Q: What surface does this antibody Fv cover on its target, a 2Fe-2S ferredoxin-type domain-containing protein from Mycolicibacterium?

Target: MGALGRLRRLVARDDGTPPATPRIPEFTVYLDRSQRELAVAQDVSVLEAIEAAGVEAPNSCRNGICGSCETRIISGAPVHRDWYLDDEQRRSGAVMTICVSRAEPGSHLVLDL

Starting design: VH: QVQLVQSGAEVKKPGSSVKVSCKASGGIFGQPLTSWVRQAPGQGLEWMGWIIPISGDTNYAQKFQGRVIITADESSNTAYMELNSLKSEDTAVYYCAKLVRITSRGGRSITTNSGIIWGQGTMVTVSS VL: DIVLTQTPLSLPVSLGDQASISCRSSQSLVSSSGNTFFHWYLQKPGQSPKLLIYKVSNLFSGVPDRFSGSGSGTDFTLKISRVEAEDLGVYFCSQLSSDLRLTFGAGTKLELK

A: Mostly loops, which present target I65, C66, W83 and Y84 alongside acidic residues such as D82 and D86. Numbering is sequential along each chain, and antibody residues are labelled heavy-chain or light-chain. All structures and outcomes here are computed predictions, untested by experiment.

Q: What does heavy-chain I52->Y do?

A: This variant ranks far worse than the start. In CDR-H2, the isoleucine rests against target N63. The tyrosine cannot be placed reliably, so a poor fit for its larger ring is only a guess.

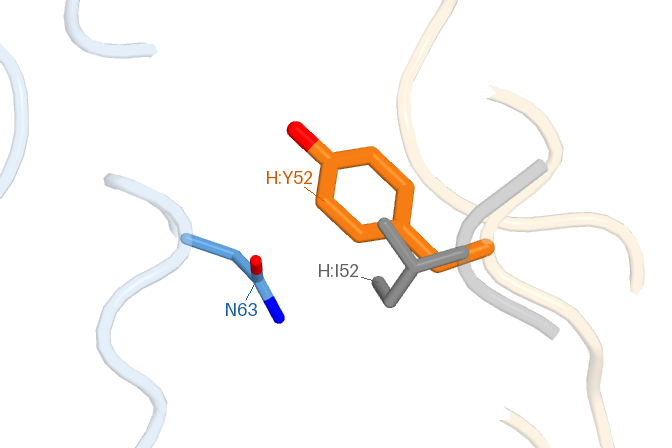
Heavy-chain I52->Y near target N63, with the old side chain gray, the new one orange and the target blue. Throughout, dashed lines are the polar contacts of just the one model drawn; the discussion ignores those that don't recur across predictions.

Q: And light-chain D99->F?

A: The predicted effect is negative. This CDR-L3 aspartate only grazes target S60, and the phenylalanine's position is uncertain, so the contacts offer no explanation.

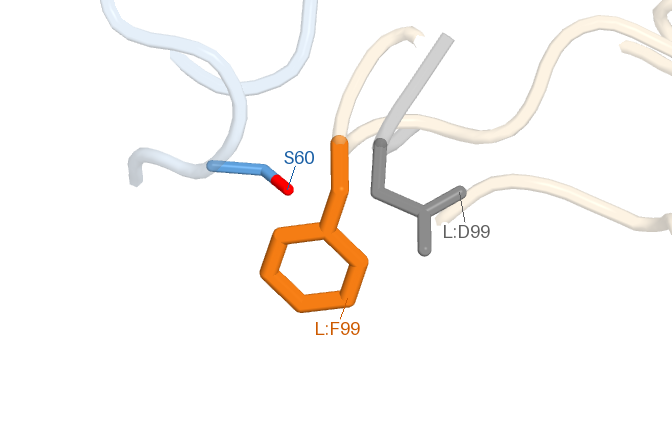
Light-chain D99->F beside target S60.

Q: How does heavy-chain S114->F fare?

A: It ranks about the same, so the start remains the working design. The CDR-H3 serine brushes target W83, while phenylalanine finds no lasting partner. Elsewhere, light-chain N35 gains a hydrogen bond to target Y84, and light-chain S33 loses one to target E70.

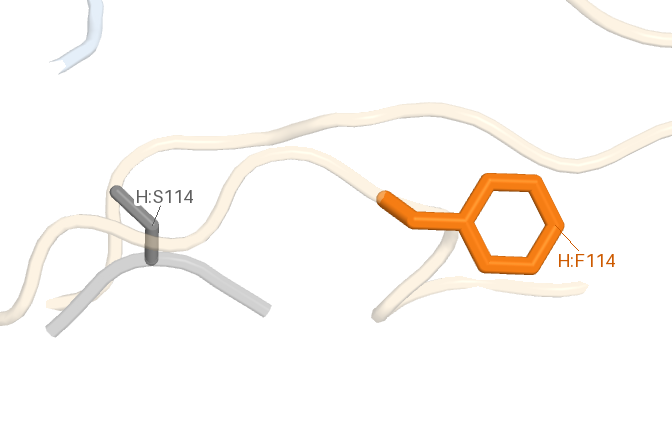
Heavy-chain S114->F, with the old binder laid onto the new pose.

Q: What about heavy-chain S114->T?

A: It is predicted to boost binding and becomes the working design. Threonine turns the glancing contact into packing against target W83 and a hydrogen bond to its backbone. A small side chain with both a hydroxyl and a methyl group seems to suit this spot.

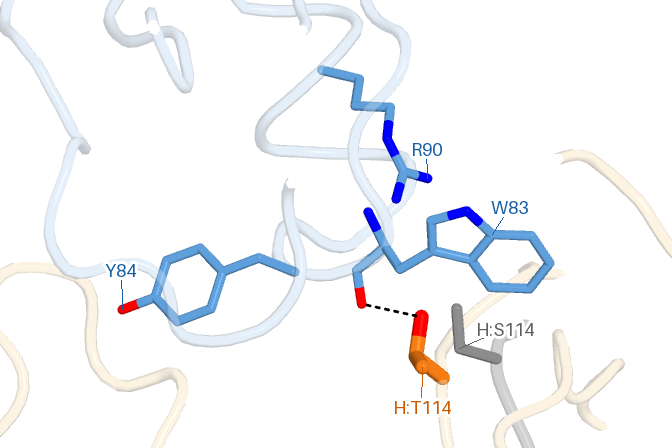
Heavy-chain S114->T with target W83, Y84 and R90.

Q: What happens with heavy-chain T112->D?

A: The calculation disfavors it. The threonine's backbone hydrogen-bonds to target D87, whereas aspartate holds no stable contact, perhaps because the two acids repel. Heavy-chain L99 also loses its packing against target I65 and W83, and light-chain N35 its bond to target Q89.

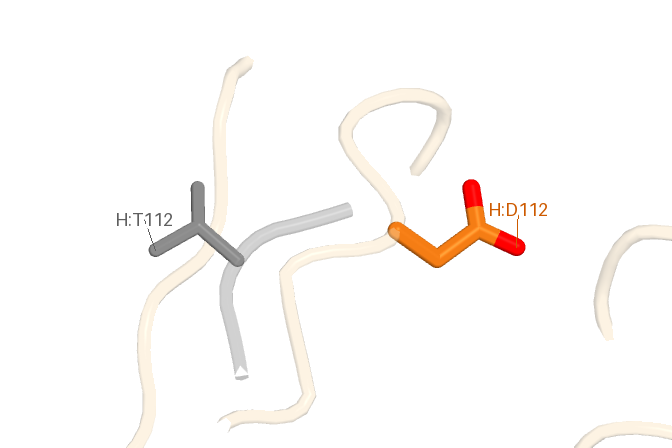
Heavy-chain T112->D, with the old binder overlaid on the new pose.

Q: And light-chain S98->L, in CDR-L3?

A: It ranks worse. Serine hydrogen-bonds to target S60 through both side chain and backbone, and pairs with the backbone of target C61. Leucine keeps only the backbone bond to target S60 and the packing against target C66, suggesting that the hydroxyl matters.

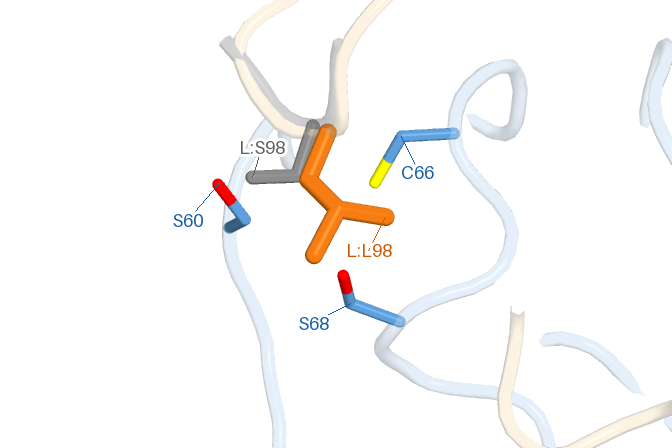
Light-chain S98->L with target S60, C66 and S68.

Q: What comes of light-chain S31->Y?

A: The variant is less likely to bind, by the model. This CDR-L1 serine hydrogen-bonds to target Y84, while tyrosine makes no persistent contact. Neighboring bonds to target E70 and Q89 also disappear, though light-chain N35 gains one to target Y84. The ring may unsettle the loop.

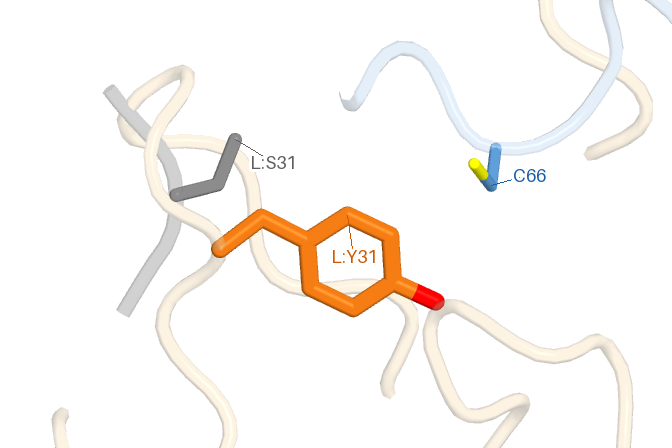
Light-chain S31->Y and target C66, with the old binder laid onto the new pose.

Q: How about heavy-chain N113->D?

A: It is favored by the calculation and joins the working design. The CDR-H3 asparagine hardly reaches target D86, while aspartate packs against it. Closer packing may help, but it also brings like charges together, so the contacts do not fully explain the gain.

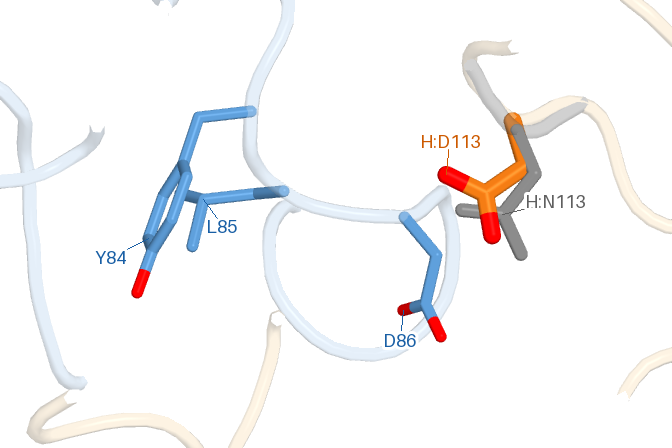
Heavy-chain N113->D with target Y84, L85 and D86.

Q: What does heavy-chain L33->Y do in CDR-H1?

A: It ranks better and is carried forward. Leucine only skims target I65, whereas tyrosine lies against it, plausibly because the broader ring reaches that hydrophobic side chain better. The backbone of heavy-chain T112 gains a hydrogen bond to target R90, while light-chain S98 loses its bond to target C61.

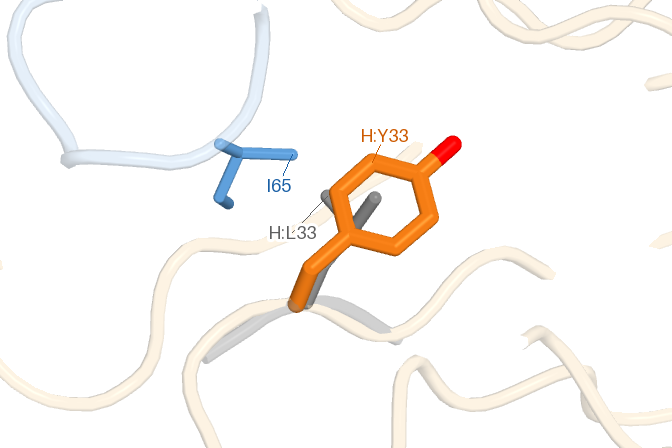
Heavy-chain L33->Y beside target I65.

Q: And heavy-chain D113->K?

A: The predicted effect is strongly negative, so aspartate stays. Lysine might be expected to pair with target D86, yet it gives up the aspartate's packing and settles on nothing. Contacts shift elsewhere too: target W83 loses heavy-chain L99 and gains heavy-chain Q31. Fit may matter more than charge here.

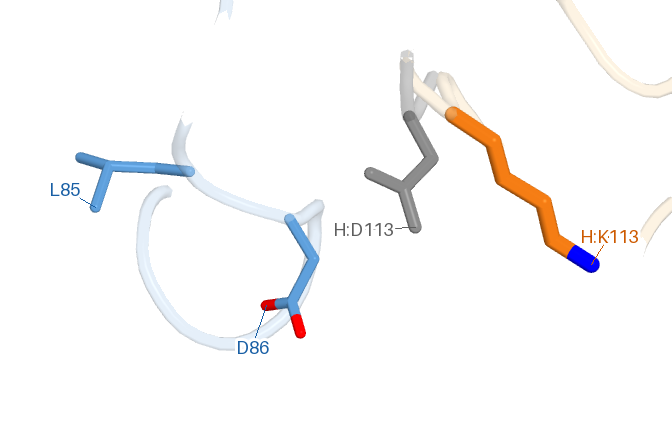
Heavy-chain D113->K with target L85 and D86.

Q: What about light-chain S33->T?

A: The predicted effect is neutral, and serine stays. Both residues hydrogen-bond to target E70 and, through the backbone, Q89. Threonine trades packing against target Y84 for a hydrogen bond to it, and leans on target E70 and V95. Heavy-chain T112 loses its backbone bond to target R90, possibly offsetting those additions.

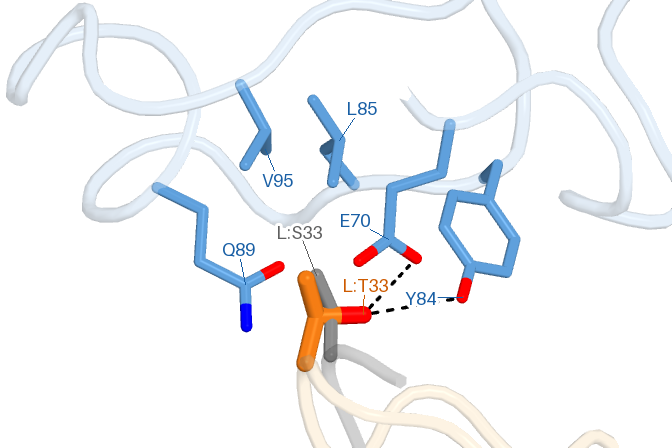
Light-chain S33->T with target E70, Y84, Q89 and V95.

Q: How does heavy-chain P32->L fare?

A: It is predicted to diminish binding sharply. The CDR-H1 proline sits against target W83, and leucine reaches target I65 as well. However, CDR-H3 loses contacts with target R90 and D86. Proline's rigidity may hold a loop shape that the wider interface depends on.

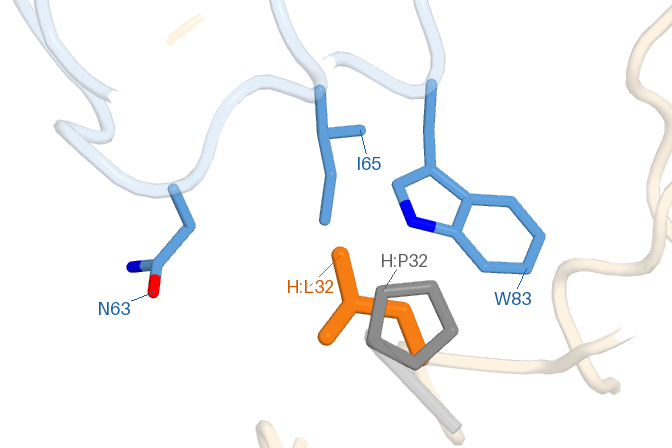
Heavy-chain P32->L with target N63, I65 and W83.

Q: And light-chain S33->D?

A: It ranks far worse. Aspartate hydrogen-bonds to target Y84 and Q89, but replaces the serine's bond to target E70 with a nearby negative charge. Light-chain S32 loses its bond to that glutamate too. Since uncharged threonine is tolerated, repulsion is a likely cause.

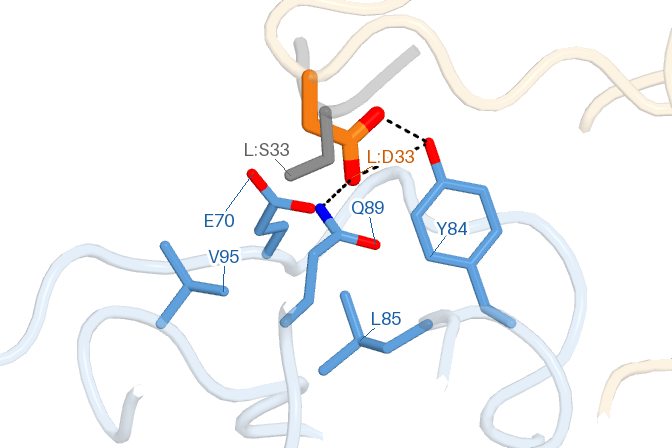
Light-chain S33->D with target E70, Y84 and Q89.

Q: What happens with heavy-chain P32->V?

A: The calculation disfavors it. Like leucine, valine keeps the contact with target W83 and adds I65, while the heavy-chain T112 backbone bond to target R90 disappears. Light-chain S33 also stops packing against target Y84. Both replacements suggest that proline's backbone constraint outweighs extra hydrophobic contact.

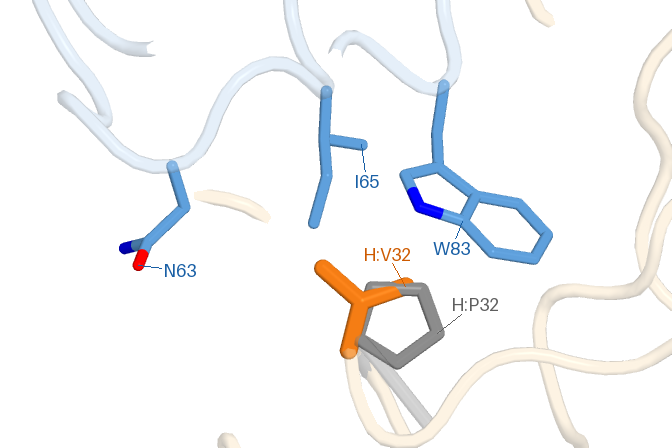
Heavy-chain P32->V with target N63, I65 and W83.

Q: What does heavy-chain R101->V do?

A: By the model, this variant is much less likely to bind. The CDR-H3 arginine lies against target W83 and hydrogen-bonds to the backbone of target D82. Valine keeps only the packing, and other contacts with target W83, R90 and E70 go, despite some gains elsewhere. Arginine's reach seems worth its closeness to the positive target R90.

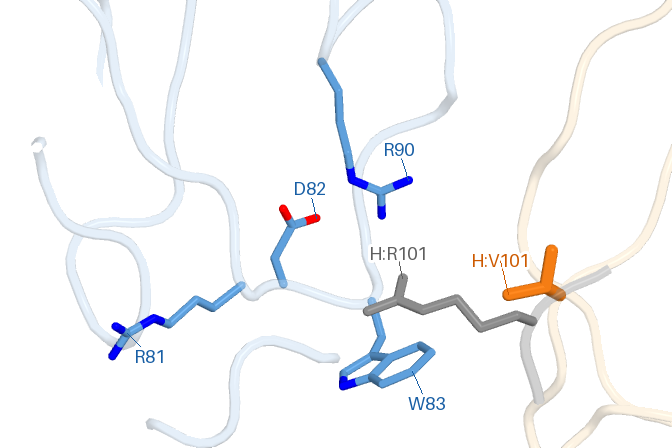
Heavy-chain R101->V with target R81, D82, W83 and R90.

Q: Which design ranks best overall?

A: The one with heavy-chain mutations L33->Y/N113->D/S114->T. It ranks far better than the start, with moderate confidence in its predicted interface.

Final design: VH: QVQLVQSGAEVKKPGSSVKVSCKASGGIFGQPYTSWVRQAPGQGLEWMGWIIPISGDTNYAQKFQGRVIITADESSNTAYMELNSLKSEDTAVYYCAKLVRITSRGGRSITTDTGIIWGQGTMVTVSS VL: DIVLTQTPLSLPVSLGDQASISCRSSQSLVSSSGNTFFHWYLQKPGQSPKLLIYKVSNLFSGVPDRFSGSGSGTDFTLKISRVEAEDLGVYFCSQLSSDLRLTFGAGTKLELK

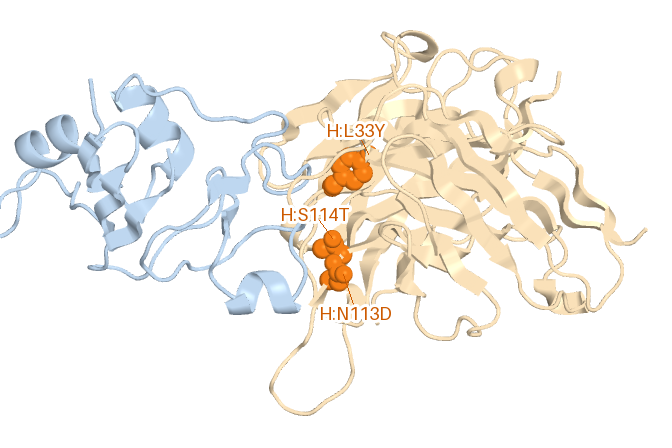
The final complex, with the target pale blue, the binder pale orange and the mutated side chains as orange spheres.

Q: What does this target want from a binder?

A: The predictions favor a hydrophobic cover for target I65 and W83, from heavy-chain P32, Y33 and L99 and light-chain L100. Beside it, they favor hydrogen bonds to the target's backbone from the long heavy-chain R101 and the small heavy-chain T114, with a short aspartate at heavy-chain 113. Small hydroxyl side chains suit light-chain 31, 33 and 98, facing target Y84, E70 and S60.

They disfavor the bulky replacements tried at heavy-chain 52 and light-chain 31, 98 and 99, lysine at heavy-chain 113, and giving up heavy-chain P32 or R101. Charge needs judging site by site: aspartate is favored beside target D86, but is best avoided at heavy-chain 112 and light-chain 33, near target D87 and E70.